The target is methylated-DNA--protein-cysteine methyltransferase from Enterobacterales.

Target sequence: MHYAHYHSPFGPLLLVADAVGLRQLWLPNELISRVIPSSWRLDEAYPLLSRTRSLLDAYFAGQRPDWRALPLAPQGTPFQQQVWQQLCTLPYGESSHYAALAEQLGNPRAVRAVGGAVGRNPIAILIPCHRILGKAGNLTGYSGGLAIKQALLDLEGIPYRA

Starting nanobody, numbered sequentially along the chain: ELQLVESGGGLVQAGGSLTVSCAASGRTFSRYNMAWSRQAPGKERELVAGIISIGITTYADTVKGRFTISRDNAKNTLYLQMNSLKPEDTAMYYCAATKALRIGNLENFAYWGQGTQVTVSG

A model of the two together, with the target as the first chain:
């Protein structure tokens, strides 16, 4: 595992990758609360991490980078993988809700399980769980806190109820 | 559409203090990221201080510890408190706003005020 720090508008992020792809993105609250394993290697020059930082720079500048240019390799159960893949189909500037996501996965009765998988998203921002709102447009929850979710929605021009 | 109007500039002695303000028109002020920039005669415009919608601030090295940016969302107003002023702080001060979160780069700002002059004599 290779990791690098990224100076975001919200504070420091941690980016984690290996030869397969980008594995994790830690938001500032997660970086404070988690321990970086001693087996992981700080590698600011690792090509995938350097490319990810460049695309994040463009994203936070208000541009629309194509995240498909990055090999995303989140680890999880087959169900979690299906949920995260479906999240990646949500376009920049658009929102959805948990019931719609469950229906798109062919399992409309699994809304709570879908919510659990959305909350366990290991690659924040790039897997766009911030684009999932409540049915009334309310923010619901976010692993990075509602302030960061609101800022990402405002950046993308997504309407919501505060 | 956000309109920005600066005020509070003037002449002040070196070592003195001054607050400049930026009044914003529009219902969505609280969702904008804001900055103060300045332009001295014959120089390029430079970032002075920034504040994103969730309250995180940044400062140019030349003003750290002397200047404080703040915002009052209820009054749609951005502030810059300037202390320990130096003749080098003499400039036209501009308020700016953007939806972009990367506010350290002036080219990301979509809305600009007309400016307020600050002159430090001394």
């Amino acid at each position: 595992m290779h990791y690098a720090h990224y100076h975001s508008p919200f504070g420091p992020l941690l980016l984690v990758a290996d030869a397969v792809g980008l594995r994790q993105l830690w938001l500032p609250n997660e970086l404070i609360s988690r321990v970086i394993p001693s087996s992981w290697r700080l590698d600011e020059a690792y090509p995938l991490l350097s490319r990810t930082r460049s695309l994040l720079d463009a994203y936070f500048a208000g541009q629309r980078p194509d995240w498909r240019a990055l090999p995303l390799a989140p680890q999880g159960t087959p169900f979690q993988q299906q949920v995260w893949q479906q999240l990646c189909t949500l376009p920049y500037g658009e929102s959805s809700h948990y019931a719609a996501l469950a229906e798109q996965l062919g399992n409309p009765r699994a809304v709570r399980a879908v919510g659990g998988a959305v909350g366990r998203n290991p690659i924040a921002i790039l897997i766009p769980c911030h684009r999932i709102l409540g049915k009334a447009g309310n923010l619901t929850g976010y692993s990075g806190g509602l302030a960061i979710k609101q800022a990402l929605l405002d950046l993308e021009g997504i309407p919501y109820r505060a | 559409e956000l309109q920005l109007v600066e005020s509070g500039g003037g002449l002040v002695q070196a070592g003195g203090s001054l607050t400049v303000s930026c009044a914003a028109s529009g219902r969505t002020f609280s969702r904008y990221n804001m900055a103060w920039s300045r332009q001295a005669p014959g120089k390029e415009r430079e970032l002075v201080a920034g504040i994103i919608s969730i309250g995180i601030t940044t400062y140019a090295d030349t003003v750290k510890g002397r200047f404080t940016i703040s915002r009052d969302n209820a009054k749609n107003t951005l502030y810059l408190q300037m202390n320990s002023l130096k003749p080098e702080d003499t400039a036209m001060y501009y308020c700016a706003a953007t939806k972009a979160l990367r506010i350290g780069n002036l080219e990301n700002f979509a809305y600009w005020g007309q400016g307020t002059q600050v002159t430090v004599s001394g």

All structures and binding effects here are computed rather than measured, so they may be mistaken.

## Variant 1: I54A and R102Y

The binder's Ile54, in CDR2, rests against target Phe10 and Ala147. In CDR3, Arg102 forms a salt bridge with target Asp57, touches Phe60 and Ala61, and shares a backbone hydrogen bond with Phe60. After I54A and R102Y, the binder is predicted to bind much more loosely.

No reliable pose emerges. Losing both hydrophobic bulk and a charge pair could explain this, though their effects cannot be separated.

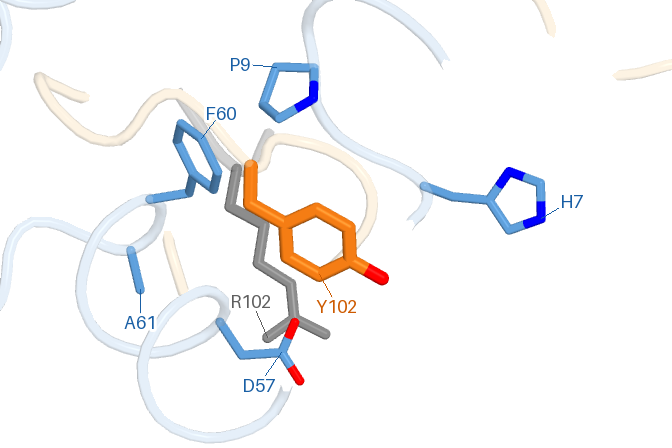
R102Y near target Asp57, Phe60 and Ala61, with the old side chain gray, the new one orange and target residues blue. Throughout, dashed lines are the polar contacts of just the one model drawn; the description keeps to bonds found in a majority of the models.

## Variant 2: A100V and R102N

The binder's Ala100 touches target Ala61, on the helix that Arg102 also engages. The predicted outcome for A100V and R102N, compared with the starting design, is a loss.

The binder's placement is uncertain. Asparagine is short and neutral, so it cannot reproduce the salt bridge to target Asp57, which may be part of the cost.

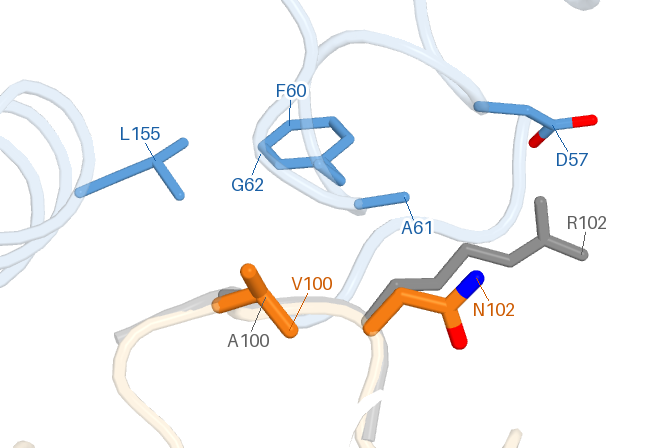
R102N and A100V beside target Asp57, Phe60, Ala61 and Gly62.

## Variant 3: L101A and R102N

The binder's Leu101 nestles among target Pro9, Phe10, Phe60, Ala151 and Leu155, with a backbone hydrogen bond to Phe60. L101A shortens it, while R102N replaces the neighboring arginine. The modelled grip is thereby greatly loosened.

There is no dependable pose to inspect, but alanine would probably leave this hydrophobic pocket largely empty. The starting design remains the running best.

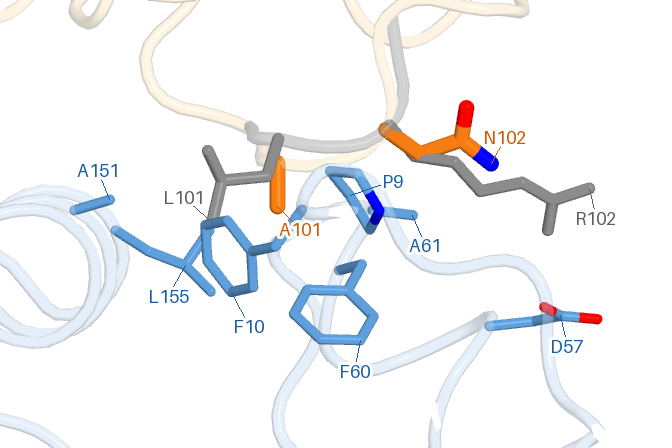
R102N and L101A, laid onto the earlier design's pose, near target Phe10, Asp57, Phe60 and Leu155.

## Variant 4: A100V and I103L

The binder's Ala100 contacts target Ala61, whereas Ile103 has no lasting target contact. After A100V and I103L, the binder is expected to bind tighter, and this becomes the running best.

Val100 still meets target Ala61, Leu103 stays off the interface, and the binder's Asn108 loses its contact with Ala61. Valine may cover the helix surface better, or leucine may help shape the loop. The gain also points to R102N as the likelier problem in variant 2.

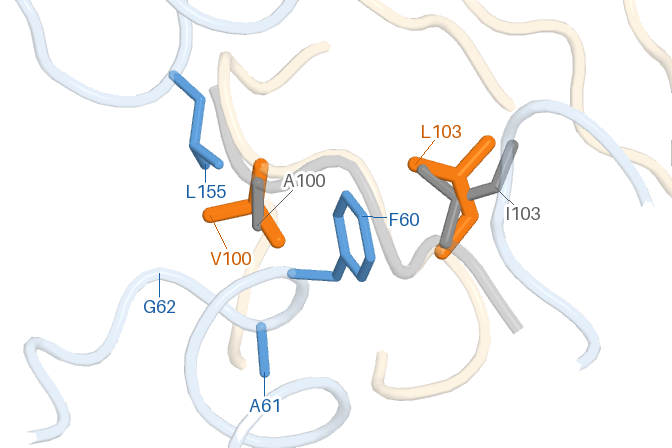
A100V and I103L with target Phe60, Ala61, Gly62 and Leu155.

## Variant 5: R31P and L101A

In CDR1, the binder's Arg31 lies against target Asp154 and Tyr160, while Leu101 fills the hydrophobic pocket. Against the running best, the computed outcome for R31P and L101A is a large loss.

No convincing pose is found. Both variants containing L101A so far fare badly, which suggests that the pocket needs filling, although proline could also distort CDR1.

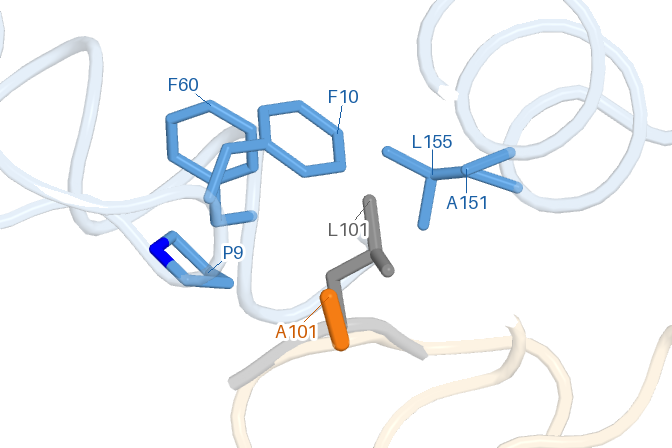
L101A, laid onto the earlier design's pose, among target Pro9, Phe10, Phe60, Ala151 and Leu155.

## Variant 6: G104D and N105R

The binder is altered by G104D and N105R, at two CDR3 positions that make no consistent target contact. Its predicted grip tightens, and both substitutions join the running best.

Neither new residue engages the target. Elsewhere, the binder's Ile54 gains target Ile148 and Ala151, and its Leu101 loses Ala151. Its Arg102 settles against target Asp57 while giving up hydrogen bonds to Tyr6 and the His7 backbone. Replacing a flexible glycine might steady the loop, but direct contacts do not explain the gain.

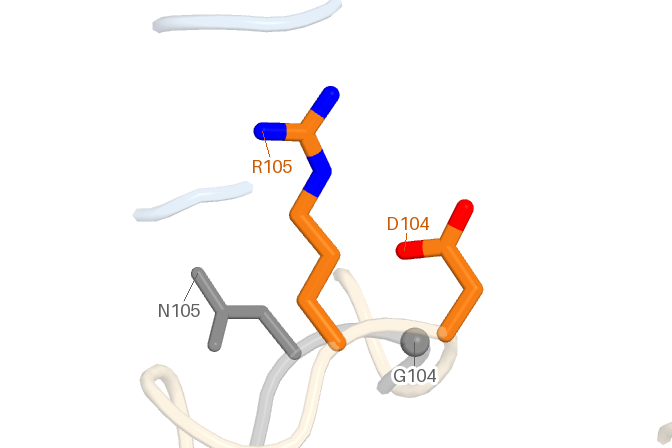
G104D and N105R, with no target residue close enough to be drawn.

## Variant 7: I56K and R102K

The binder's Ile56, in CDR2, touches target Phe10, and its Arg102 now bonds to both the side chain and backbone of target Asp57. After I56K and R102K, the binder is predicted to bind more loosely.

Lys56 touches target Phe10 and Gly11. Lys102 keeps the salt bridge but lacks the bond to Asp57's backbone. The binder's Ile54 also loses target Ile148 and Ala151, and its Val100 loses target Gly62. Charge alone may not replace arginine's broader hydrogen bonding, or a lysine may sit poorly beside Phe10.

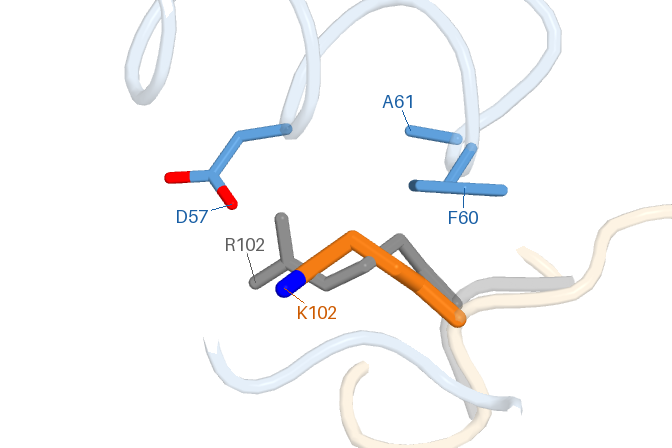
R102K beside target Asp57, Phe60 and Ala61.

## Variant 8: I56H and N108Y

The binder's Ile56 offers target Phe10 only a nonpolar surface, and Asn108 in CDR3 currently has no stable partner. The predicted outcome for I56H and N108Y is a gain, making this the running best.

His56 keeps the Phe10 contact and adds a hydrogen bond to that residue's backbone. Tyr108 reaches target Ala61, and the binder's Leu101 regains target Ala151. Histidine plausibly suits the target loop because it can both pack and hydrogen bond, while tyrosine supplies reach. Either or both could account for the gain.

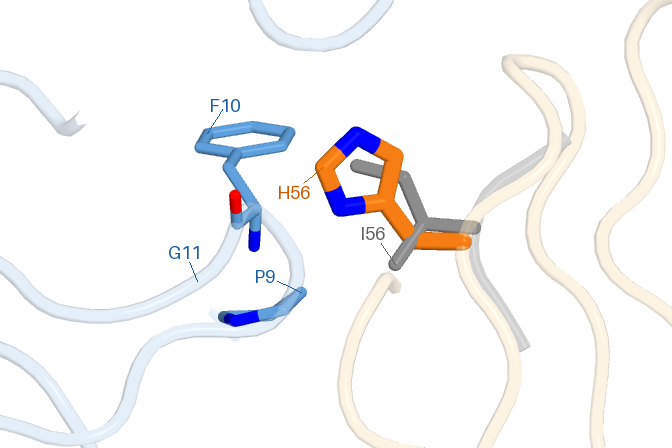
I56H beside target Pro9, Phe10 and Gly11.

## Variant 9: I52L and Y108F

The binder's Ile52, in CDR2, leans on target Pro9 and Phe10, and its Tyr108 on target Ala61. With I52L and Y108F, the modelled grip loosens sharply.

Both replacements keep those partners, but the binder's Arg102 trades its salt bridge with target Asp57 for a hydrogen bond to that residue's backbone. Altered branching or the missing hydroxyl may shift the fit, though the local contacts do not explain so large a drop.

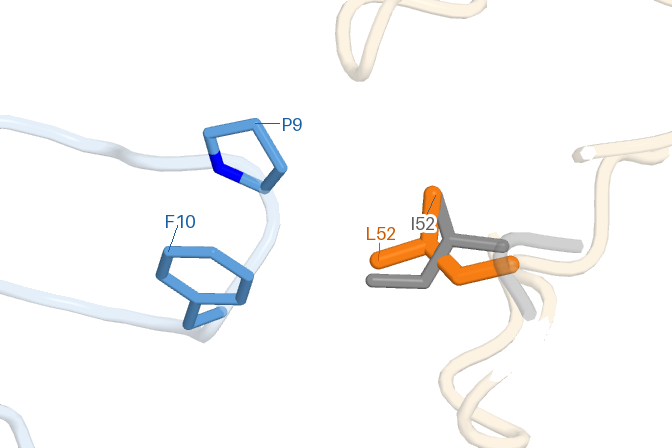
I52L against target Pro9 and Phe10.

## Variant 10: R31G and Y108L

The binder's Arg31 contacts target Tyr160 and forms a salt bridge with Asp154, while its Tyr108 meets target Ala61. After R31G and Y108L, binding is expected to be much weaker.

Gly31 has no sustained target contact. Leu108 still touches Ala61, and the binder's Val100 picks up target Leu155. Losing the CDR1 charge pair is a likely cause, although removing the tyrosine may matter too.

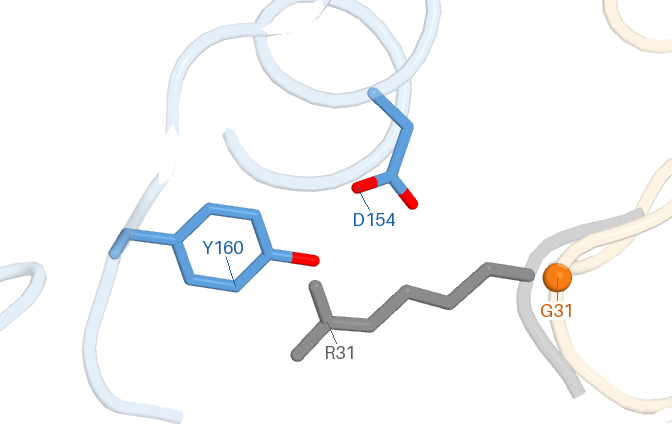
R31G near target Asp154 and Tyr160.

## Variant 11: H56I and R102N

The binder's His56 hydrogen bonds to target Phe10, and its Arg102 spans target Asp57, Phe60 and Ala61. Relative to the running best, the computed outcome for H56I and R102N is a heavy loss.

Ile56 touches Phe10 without the hydrogen bond, and Asn102 retains only the packing and backbone bond with Phe60. The binder's Ile52 also loses target Pro9. The remaining contacts apparently cannot make up for two missing polar interactions.

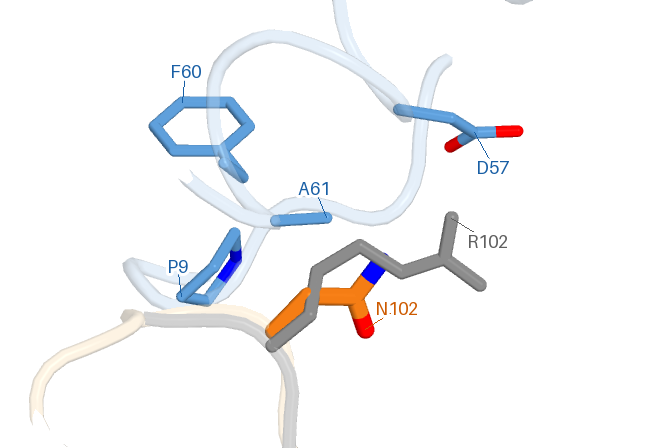
R102N with target Pro9, Asp57, Phe60 and Ala61.

## Variant 12: V100L and Y108T

The binder's Val100 covers target Ala61 and Gly62, sharing Ala61 with its own Tyr108. V100L enlarges one side chain and Y108T shrinks the other. The predicted grip is thereby much weakened.

Leu100 keeps both partners, but Thr108 no longer holds Ala61. The binder also loses packing from Ile54 onto target Ala151 and from Arg102 onto target Asp57. Threonine seems too short, and leucine may nudge the binder out of position.

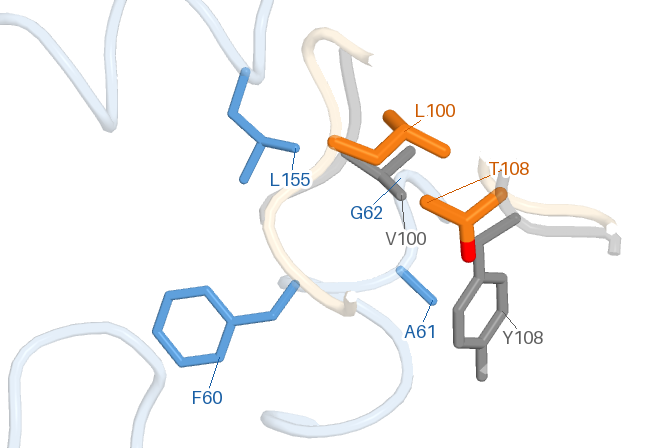
V100L and Y108T near target Phe60, Ala61, Gly62 and Leu155.

## Variant 13: I54V and H56I

The binder's Ile54 bridges target Phe10 and the helix bearing Ala147, Ile148 and Ala151, while its His56 bonds to Phe10's backbone. After I54V and H56I, the binder is predicted to hold less tightly.

Val54 reaches only Ala147, Ile56 packs without the hydrogen bond, and the binder's Ile52 again loses target Pro9. Isoleucine's extra carbon at position 54 probably helps span the gap, but H56I may share the blame.

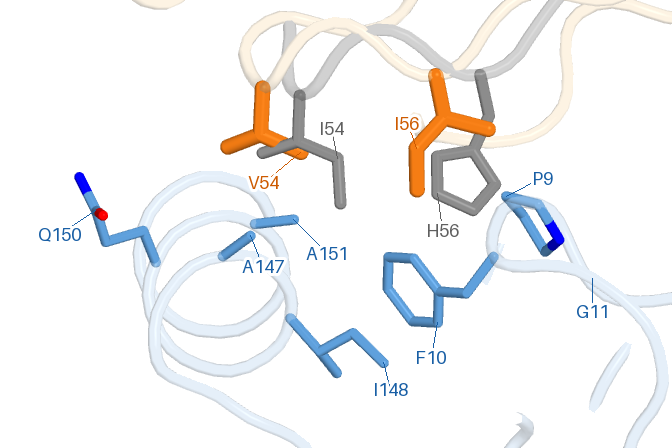
I54V and H56I with target Pro9, Phe10, Ala147, Ile148 and Ala151.

## Variant 14: K99A and L101I

The binder's Lys99 only grazes target Leu155, whereas its Leu101 occupies the pocket. The modelled outcome for K99A and L101I, set against the running best, is a large loss.

The variant cannot be placed with confidence. Isoleucine is the same size as leucine but branches closer to the backbone, which may spoil the fit. An effect of K99A cannot be excluded.

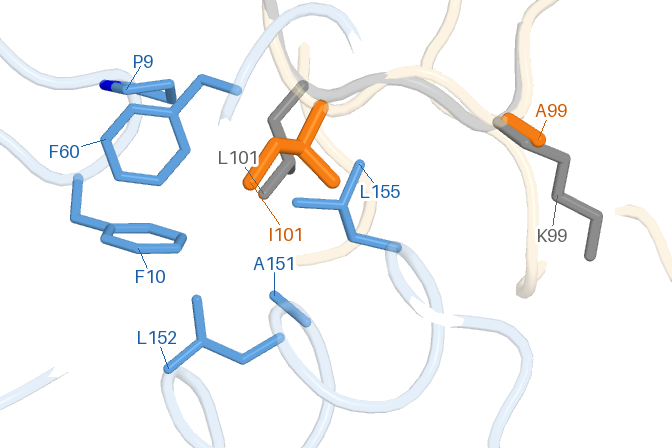
L101I and K99A, laid onto the earlier design's pose, near target Phe10, Phe60, Ala151 and Leu155.

## Variant 15: L101I and Y108D

The binder is altered by L101I, in the pocket around target Phe10 and Phe60, and by Y108D, at the contact with target Ala61. Its computed grip becomes far looser.

Again no trustworthy pose results. A second large loss with L101I suggests that the pocket selects for shape, although aspartate is probably also a poor partner for nonpolar Ala61.

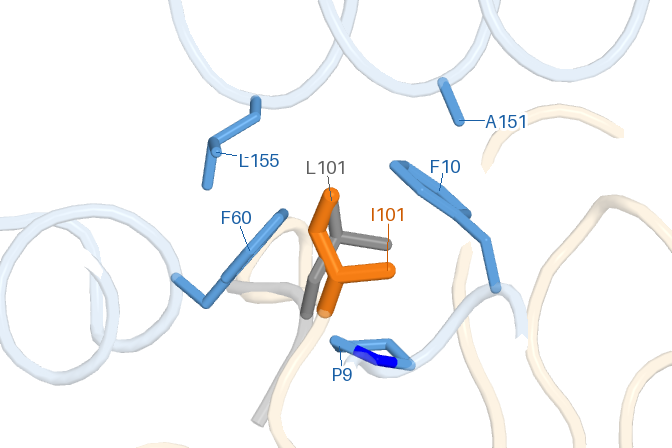
L101I among target Pro9, Phe10, Phe60, Ala151 and Leu155.

## What the predictions favor

The overall best is variant 8, which carries I56H, A100V, I103L, G104D, N105R and N108Y. It has a confidently modelled interface and is predicted to bind far better than the starting design.

Final sequence: ELQLVESGGGLVQAGGSLTVSCAASGRTFSRYNMAWSRQAPGKERELVAGIISIGHTTYADTVKGRFTISRDNAKNTLYLQMNSLKPEDTAMYYCAATKVLRLDRLEYFAYWGQGTQVTVSG

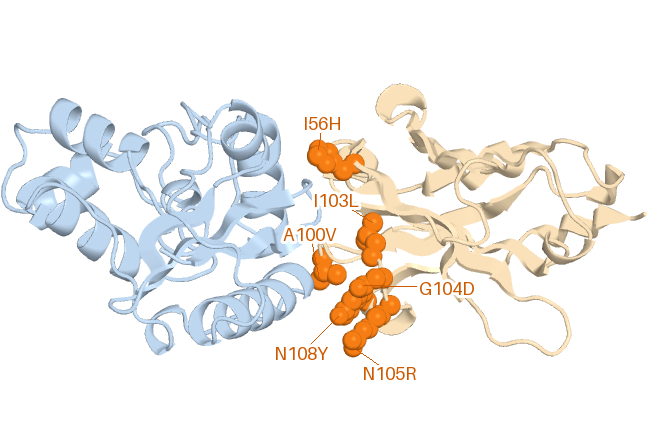
The whole final complex, with the target pale blue, the binder pale orange and side chains that differ from the start as orange spheres.

The predictions favor a hydrophobic center flanked by charge pairs. The binder's Leu101 fills the pocket formed by target Pro9, Phe10, Phe60, Ala151 and Leu155. Its Ile52 covers target Pro9 and Phe10, and its Ile54 links that loop to the helix around target Ile148. Arginines at binder positions 31 and 102 pair with target Asp154 and Asp57, respectively, while the backbone at positions 101 and 102 hydrogen bonds to target Phe60.

Around this center, the favored binder has histidine at 56 for the backbone of target Phe10, and valine at 100 and tyrosine at 108 over target Ala61. Its Leu103, Asp104 and Arg105 may help indirectly.

The predictions argue against shrinking or rebranching the central hydrophobic residues, replacing either interface arginine, or giving up His56 or Tyr108. Because the substitutions come in pairs, each single preference is an inference, but even conservative swaps appear risky on this surface.